The nanobody covers a patch of a bacterial FkbM family methyltransferase where a helix runs out into a loop, with strand residues on one side and a second loop on the other. The surface mixes exposed backbone with hydrophobic and charged side chains.

Target sequence: MISIAKNMLKGVFPGLYRGGQSKKIQIRLEGPHGVLRFEALSPVENHRIANYGDEREFLNFFLSKLIPQDIVFDIGASVGLFSIHAASLLEQGKVIAFEPDFETLERLKFNVKLNKQLTNIHYISWAVSDTQSEATLYTDGASGCAPTLKKQIGRSNAPRGEIKIKTNTLDNALSTGELPLPTALKIDIEGAEILCIKGAQQLLKGEFGRKPRLIFLEAHPDFLKSFNSNVEEVDDIIKKNGYTSIWMRERDNQIHSCYLVN

Starting nanobody: EVQLVESGGGLVQPGGSLRLSCAASGFTVSSSPMGWFRQAPGQEREFVAAIYRTPGITDYSDSAEGRFTISRDNAKNTVYLQMNSLKPEDTGVYFCARIRGLPGGRSDFVWGQGTQVTVSS

Folding the sequences together gives this model.
């Protein structure tokens, strides 16, 4: 992921990267009910949008499982590829988009505004974790890149920035009435997926009266190591809470999964 | 002491509109999820609408969707239910509620006294 952004511009051609601001790219993607519009300000954003971040199969599967009344938590919403496509399907439902990196959240909001018909997307700026606290988000400084809650050891590019953010758990947000109960979770937070799951135990056990029908997970084996975890631990916790894996694909350094409530 | 006082009910013809108010004291309406429920004679209370702590997030029952709007005025510490296109089946006592705590899947409600809404020709 980050090696693509490094190889393209920031380490080799600084002037070209700065010039990327003058190279705005208008992108039109076919959504479930018509054209969806995006703008890319960087090669990383363009890859994540125009090339679907190499996630076209996962996106198509994700959309195929939604129903019009779903309440989707898009955890790690980035620049809005999944959120905007989902929102276009949800005639009675809504998307709650979680993106703690303020620059990326502004890009998400911009892309949503390009689709004025969508009025069912809401934003959360705290990081989904296992605690309600303050944490450091490590970034590489390029819009659309995937920030992390832990400094990633062994990456080809060291993080270029650190920002202070608030964390919260899904359980706390639900029990305090900040958010409605989700019917679907989409989790893509660069190794922090174990923290998300640990902070959602009441939700996944059905202690709020209803469990999410679906869990879509992008697991990051290498990033999970930084959290003293692995894909098997995340998978085991989900299954122990009464879910069955119904779809899985391995891609390079990621595992895409879907779990259905039993 | 937490208190909720509803007002704005009355008699209205089918197709008409009413705005219900719920004045809260003892807490701030923005600090808690708030809801409207209704009860027809001989029936249990049923959900109508909810507003969450996150601005702009609301829920509606199937019968209220598209006709009713829940809102909140933090300066007046008041929750509203705008009811449009009223039907005889909307007749009942409307209760405002503060919703608290969900461990074990249960909501802990603080209720107002209710306000009567009657829709008849």
């Amino acid at each position: 992921m980050i090696s693509i952004a490094k190889n393209m511009l920031k380490g080799v051609f600084p002037g070209l990267y700065r010039g990327g601001q003058s190279k705005k790219i208008q992108i039109r993607l076919e959504g479930p009910h018509g054209v969806l519009r995006f703008e890319a300000l960087s090669p990383v954003e363009n890859h994540r949008i125009a090339n679907y971040g190499d996630e076209r199969e996962f996106l198509n599967f994700f959309l195929s499982k939604l129903i019009p009344q779903d309440i989707v938590f898009d955890i790690g919403a980035s620049v809005g590829l999944f959120s905007i496509h989902a929102a276009s399907l949800l005639e009675q439902g809504k998307v709650i988009a979680f993106e703690p990196d303020f620059e990326t959240l502004e890009r998400l909001k911009f892309n949503v505004k390009l689709n004025k018909q969508l009025t069912n997307i809401h934003y959360i700026s705290w990081a989904v974790s296992d605690t309600q606290s303050e944490a450091t988000l490590y970034t590489d400084g390029a819009s659309g890149c995937a920030p992390t809650l832990k400094k990633q050891i062994g990456r080809s590019n060291a993080p270029r920035g650190e920002i202070k953010i608030k964390t919260n758990t899904l359980d706390n947000a639900l029990s305090t009435g900040e958010l409605p109960l989700p019917t679907a979770l989409k989790i893509d937070i660069e190794g922090a997926e174990i923290l998300c799951i640990k902070g959602a135990q009441q939700l996944l056990k059905g202690e709020f009266g209803r469990k999410p029908r679906l869990i879509f997970l992008e697991a990051h084996p290498d990033f999970l190591k930084s959290f003293n975890s692995n894909v098997e631990e995340v998978d085991d916790i989900i299954k122990k809470n009464g879910y069955t894996s119904i779809w899985m694909r391995e891609r390079d350094n990621q595992i895409h999964s879907c779990y259905l409530v039993n | 002491e937490v208190q909720l006082v509803e007002s704005g009910g009355g008699l209205v013809q089918p197709g008409g509109s009413l705005r219900l108010s719920c004045a809260a004291s003892g807490f701030t309406v923005s600090s808690s999820p708030m809801g409207w429920f209704r009860q027809a004679p001989g029936q249990e209370r049923e959900f109508v609408a909810a507003i969450y702590r996150t601005p702009g997030i609301t829920d509606y029952s199937d019968s209220a969707e598209g006709r009713f709007t829940i809102s909140r005025d933090n300066a007046k510490n008041t929750v509203y239910l705008q009811m449009n296109s009223l039907k005889p089946e909307d007749t009942g006592v409307y209760f405002c509620a503060r919703i608290r705590g969900l461990p074990g899947g249960r909501s802990d409600f603080v209720w107002g006294q209710g306000t009567q809404v009657t829709v008849s020709s």

All structures and binding effects here are computer predictions, not measurements. Residues are numbered sequentially along each chain, not by an antibody scheme. Each variant is compared with its parent, the best design up to that point.

## G101R

With G101R in CDR3, computed binding goes up. The binder's Gly101 only grazes the target's Ser175, whereas arginine hydrogen-bonds to the target backbone at Leu174 and Leu179 and rests against Leu181. Backbone carbonyls near a helix end often have room for a partner, and a long side chain tipped with hydrogen-bond donors probably suits them. This variant becomes the parent.

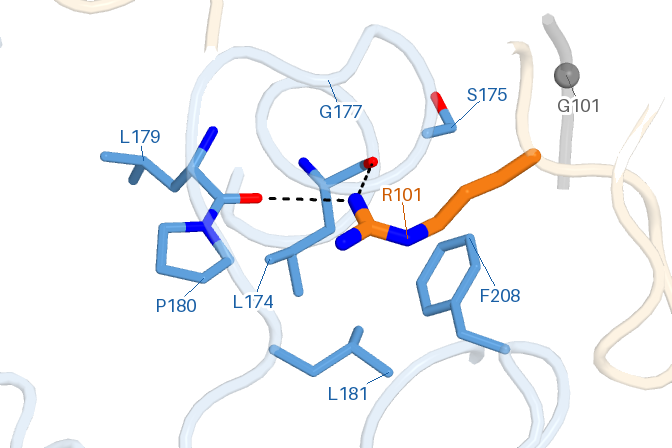
G101R beside target residues Leu174, Ser175, Leu179 and Leu181, with the old residue in gray, the new side chain in orange and the target's residues in blue. In every panel, a dashed line is a polar contact in that particular model; the discussion ignores those that don't recur across predictions.

## P103G

The CDR3 swap P103G underperforms in silico. Neither residue makes much contact: proline brushes the target's Glu207, and glycine brushes Glu207 and Phe208. Elsewhere, the binder's Arg101 loses its hold on target Leu174 and Leu181, and its Gly105 loses a backbone hydrogen bond to Glu207. Proline's rigidity may help position the loop in this parent, which stays unchanged.

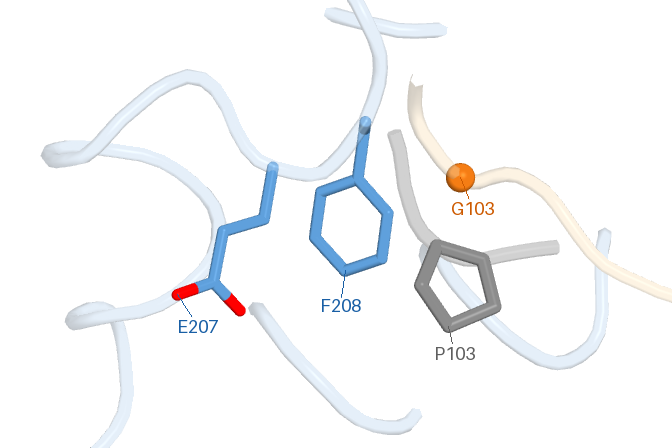
P103G next to the target's Glu207 and Phe208.

## R101K

R101K sends computed binding down. Lysine keeps the positive charge but only skims the target's Ser175, giving up the hydrogen bonds to Leu174 and Leu179 and the contact with Leu181. The binder's Gly105 also lets go of target Glu207. Charge alone seems insufficient, which points to arginine's broad, flat guanidinium group as the useful feature. Arg101 stays.

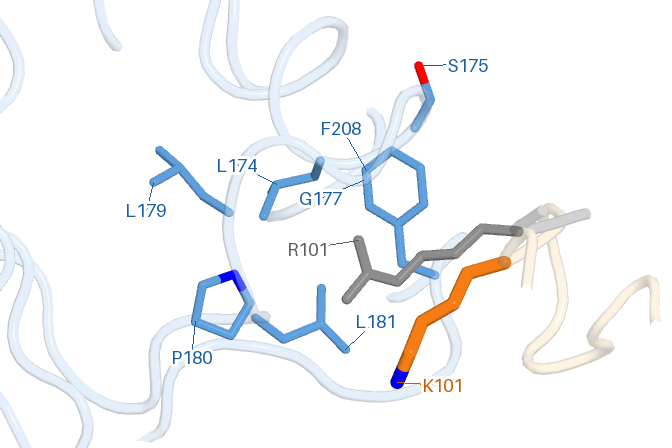
R101K among target residues Leu174, Ser175, Leu179 and Leu181.

## D59Y

In CDR2, D59Y underperforms the parent in silico. The binder's Asp59 forms a salt bridge with Lys94 on a target strand, and tyrosine trades this for packing against the target's Ile71 and Pro180. The added hydrophobic contact apparently does not repay the lost charge pair, so aspartate is kept.

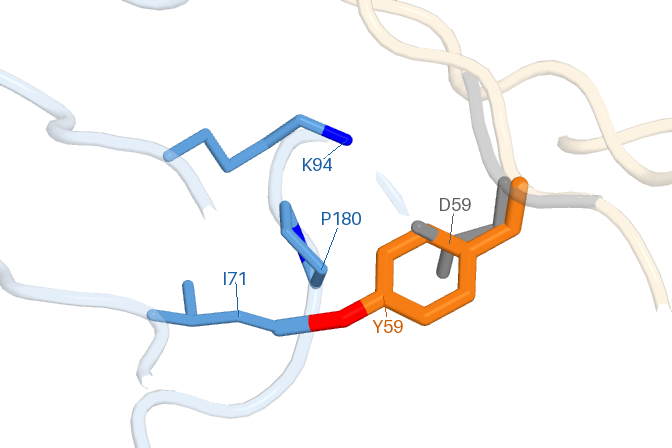
D59Y with the target's Ile71, Lys94 and Pro180.

## R101A

After R101A, computed binding drops. Alanine sits against the target's Ser175 but is too short to reproduce arginine's contacts with Leu174, Leu179 and Leu181. The binder's Arg53 also stops leaning on target Thr176. A small nearby contact looks like a poor substitute for arginine's reach, and the parent stands.

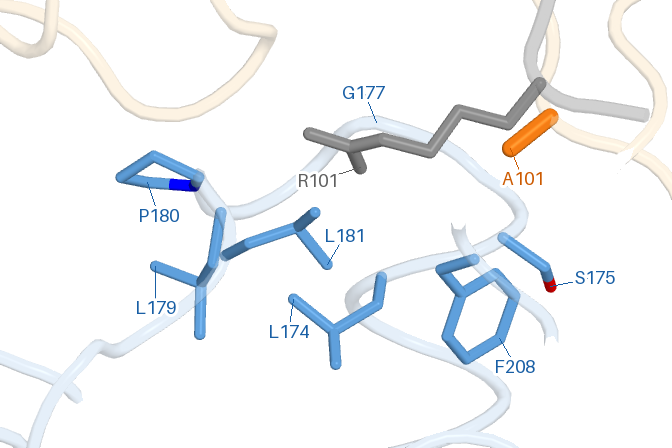
R101A near target residues Leu174, Ser175, Leu179 and Leu181.

## R53P

The R53P variant, changed in CDR2, runs about level with the parent in silico. The binder's Arg53 hydrogen-bonds to target Thr176, pairs backbones with Gly177 and packs against both. Proline drops those hydrogen bonds and lies against Gly177 and Glu178. Next door, the binder's Thr54 loses its backbone pairing with Glu178 but gains contact with target Leu179. New packing may offset the lost bonds, but with no gain the swap is not carried forward.

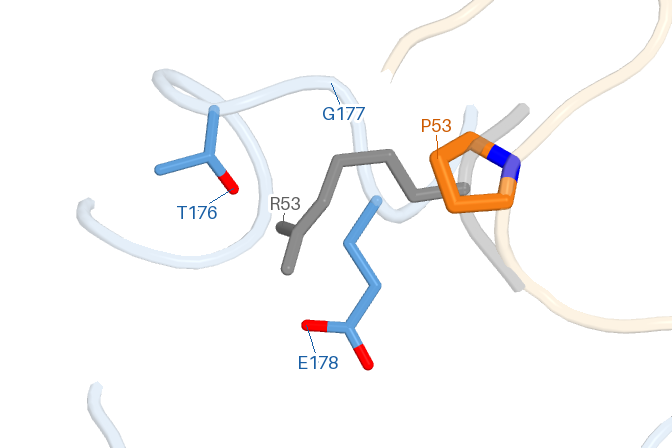
R53P alongside the target's Thr176, Gly177 and Glu178.

## P33L

P33L in CDR1 outperforms the parent in silico. Both proline and leucine rest on the target's Gly177, and the only new contact is between the binder's Tyr52 and target Glu178. Glycine leaves room for a partner's side chain, so leucine may fill that space better or help settle CDR2. Leu33 joins Arg101 in the parent.

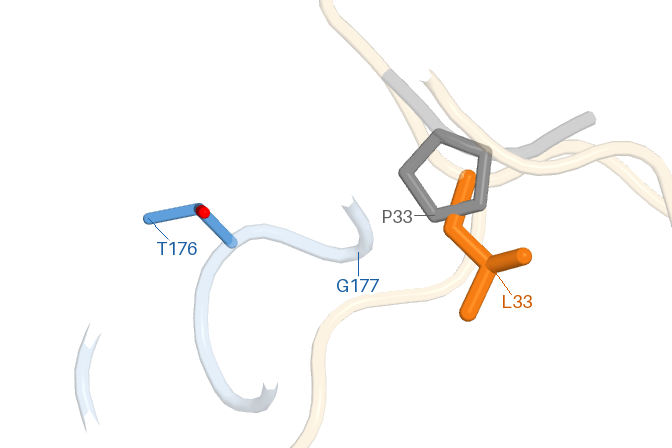
P33L facing target residues Thr176 and Gly177.

## T54Y

With T54Y in CDR2, computed binding goes down. The binder's Thr54 pairs backbones with target Glu178, packs against it and also bonds to its backbone through the side-chain hydroxyl. Tyrosine loses that hydroxyl bond while keeping the rest. It also hydrogen-bonds to the backbone of target Tyr123 and touches Tyr123, Ile124 and Leu179, as the binder's Ile57 loses contact with target Ile96.

The wider footprint does not help, perhaps because threonine's short-range bond matters more or because the ring disturbs its neighbours. Thr54 is retained.

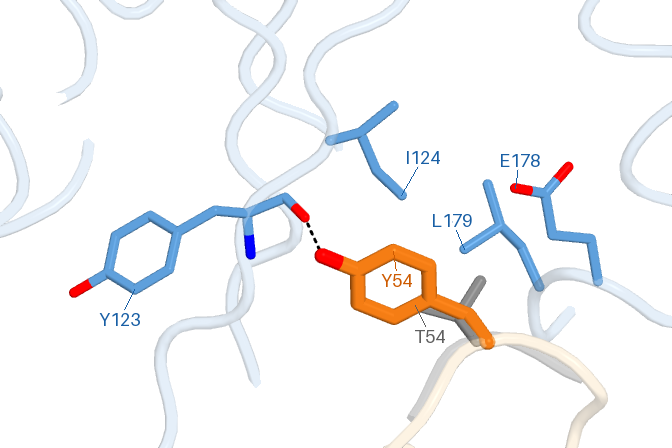
T54Y with the target's Tyr123, Ile124, Glu178 and Leu179.

## S32F, P103G and F109V

Made together, S32F, P103G and F109V outperform the parent in silico. In CDR1, Ser32 has no lasting target contact, and Phe32 only brushes target Thr176. In CDR3, Gly103 grazes the target's Gln202 and Phe208 as well as the Glu207 that proline skims. Binder position 109 makes no steady contact with either side chain.

The clearer change is at the binder's Arg101, which now packs against target Ser175 and hydrogen-bonds to it through its own backbone. Some CDR2 packing is lost: Arg53 with target Thr176, Thr54 with target Glu178, and Ile57 with target Ile96. CDR3 may be seating differently, but no single swap can take the credit. P103G underperforms alone in an earlier parent, so here it could be either helpful in its new setting or a cost that the others outweigh. All three swaps are carried forward.

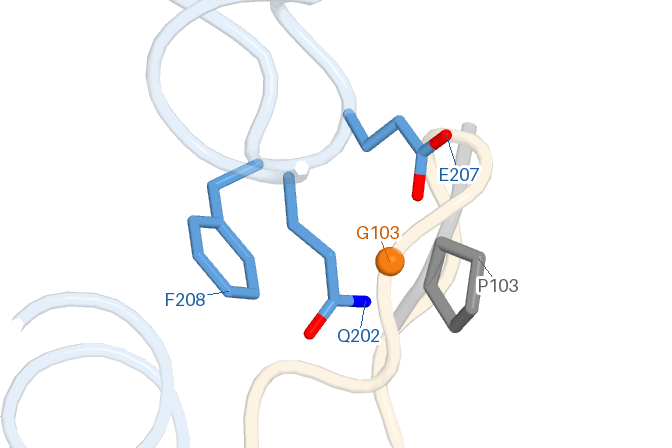
P103G beside target residues Gln202, Glu207 and Phe208.

## R101P

R101P lowers computed binding. Proline still touches the target's Ser175 and Phe208, but the Leu181 contact and the hydrogen bonds to Leu174, Ser175 and Leu179 disappear. It has neither side-chain donors nor a backbone NH, which likely explains the drop. Although the binder's Thr54 regains packing with target Glu178, the parent keeps arginine.

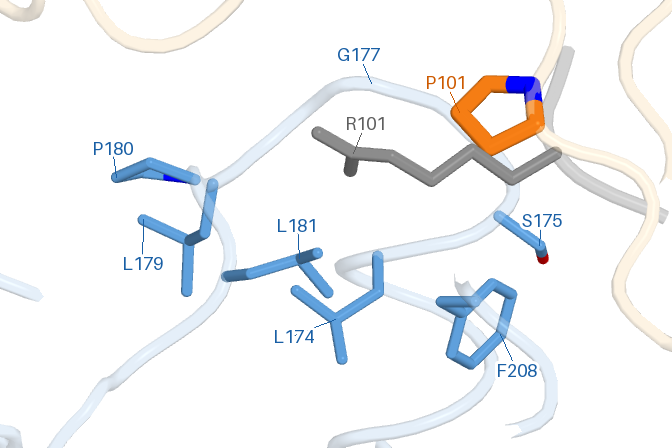
R101P among the target's Leu174, Ser175, Leu179, Leu181 and Phe208.

## I57D

The CDR2 swap I57D underperforms by a wide margin in silico. The binder's Ile57 lies against target His122 and Pro180. Aspartate keeps those contacts and even adds a salt bridge to target Lys94, so the contacts alone do not explain the result. Plausibly, stripping water from a carboxylate in this partly nonpolar spot is costly, especially when the binder's Asp59 already pairs with that lysine. Ile57 stays.

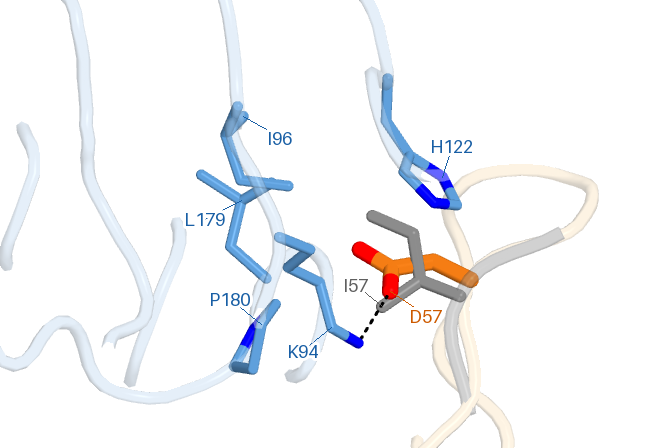
I57D near target residues Lys94, Ile96, His122 and Pro180.

## R53S

For R53S, computed binding falls. Serine preserves the backbone pairing with target Gly177 but loses arginine's hydrogen bond to Thr176 and its packing along Gly177 and Glu178. The binder's Thr54 picks up packing with Glu178, apparently too little to compensate. Serine may simply cover too little of the loop, and the swap is dropped.

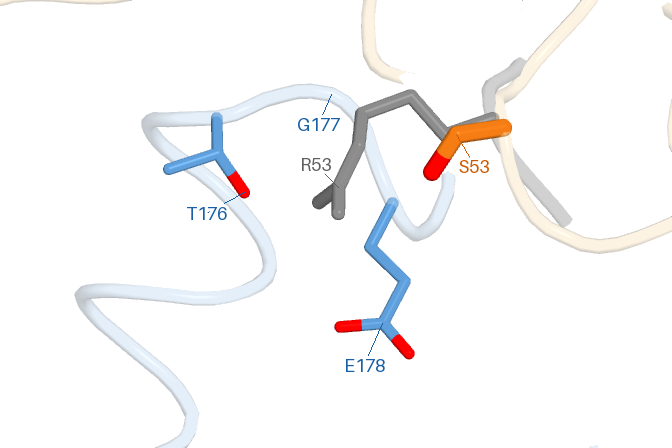
R53S next to the target's Thr176, Gly177 and Glu178.

## R53T, R101Y and G103R

Combining R53T, R101Y and G103R drives computed binding sharply down. The binder's Thr53 holds on to target Gly177 but loses Thr176 and Glu178. Its Tyr101 keeps backbone pairing with target Ser175 and packing against Ser175 and Phe208, while losing Leu174, Leu179 and Leu181. Its Arg103 merely grazes target Gln202, and the adjacent Gly104 loses its backbone bond to target Glu207. The binder's Tyr52 does gain contact with Gly177.

With losses in both CDR2 and CDR3, the blame cannot be pinned on one swap. None is kept.

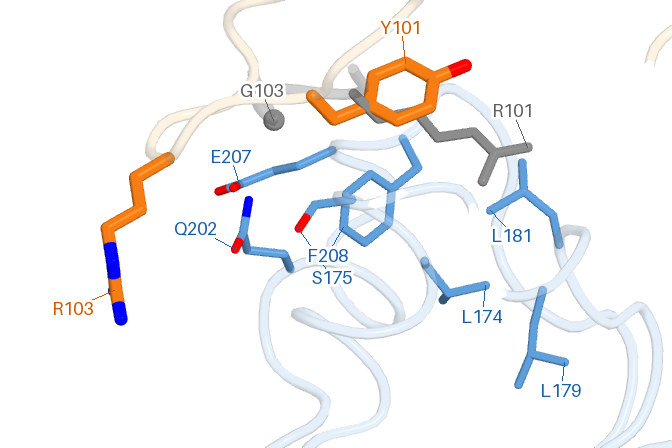
R101Y and G103R with target residues Leu174, Ser175, Leu179, Gln202, Glu207 and Phe208.

## R53H

R53H underperforms in silico. Histidine retains arginine's backbone pairing with target Gly177 and its packing against Gly177 and Glu178. The hydrogen bond to Thr176 goes, as does the backbone pairing of binder Thr54 with Glu178. Proline loses these too without a penalty in an earlier parent, so they are at most a partial explanation. Arg53 remains.

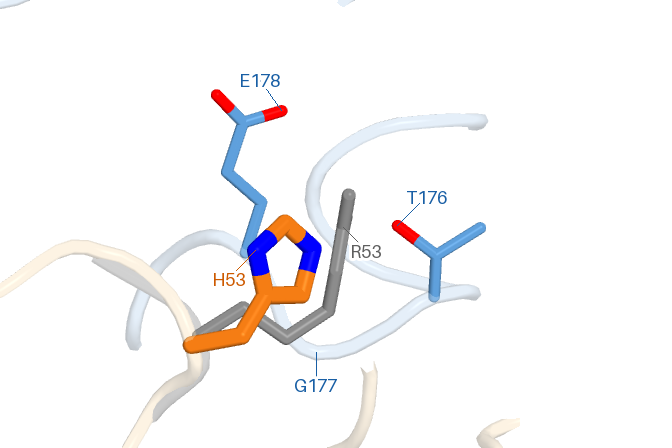
R53H alongside the target's Thr176, Gly177 and Glu178.

## The resulting design

The best design carries S32F, P33L, G101R, P103G and F109V. It far outperforms the start in silico, and its interface is predicted with confidence.

Final nanobody: EVQLVESGGGLVQPGGSLRLSCAASGFTVSSFLMGWFRQAPGQEREFVAAIYRTPGITDYSDSAEGRFTISRDNAKNTVYLQMNSLKPEDTGVYFCARIRRLGGGRSDVVWGQGTQVTVSS

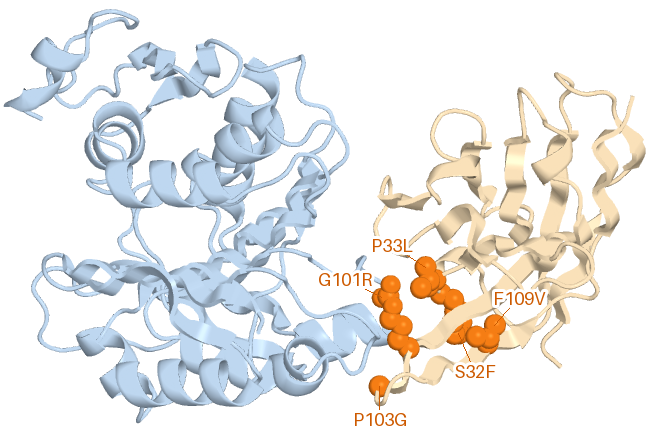
The whole final complex, with the target in pale blue, the binder in pale orange and the side chains that differ from the start as orange spheres.

## What this target wants

The predictions favor a binder that satisfies the target's exposed backbone from Leu174 to Leu179. The clearest preference is arginine at binder position 101, which beats glycine, lysine, alanine and proline. Along the same stretch, they favor leucine over proline at binder position 33, and threonine, with its short hydroxyl side chain, over tyrosine at 54. At 53, arginine beats serine and histidine, though proline matches it in the one parent where they are compared.

Toward the strands, the favored pairing is a hydrophobic binder residue at 57, against target His122 and Pro180, and an acidic one at 59, opposite target Lys94. On the other side, the binder's Gly104 and Gly105 pair backbones with target Glu207, and swaps at neighbouring position 103 are best judged in the context of the whole design.

The predictions argue against replacing the binder's Arg101, putting a carboxylate at 57, or trading the polar bonds at 54 and 59 for aromatic bulk, even where the swap adds contacts.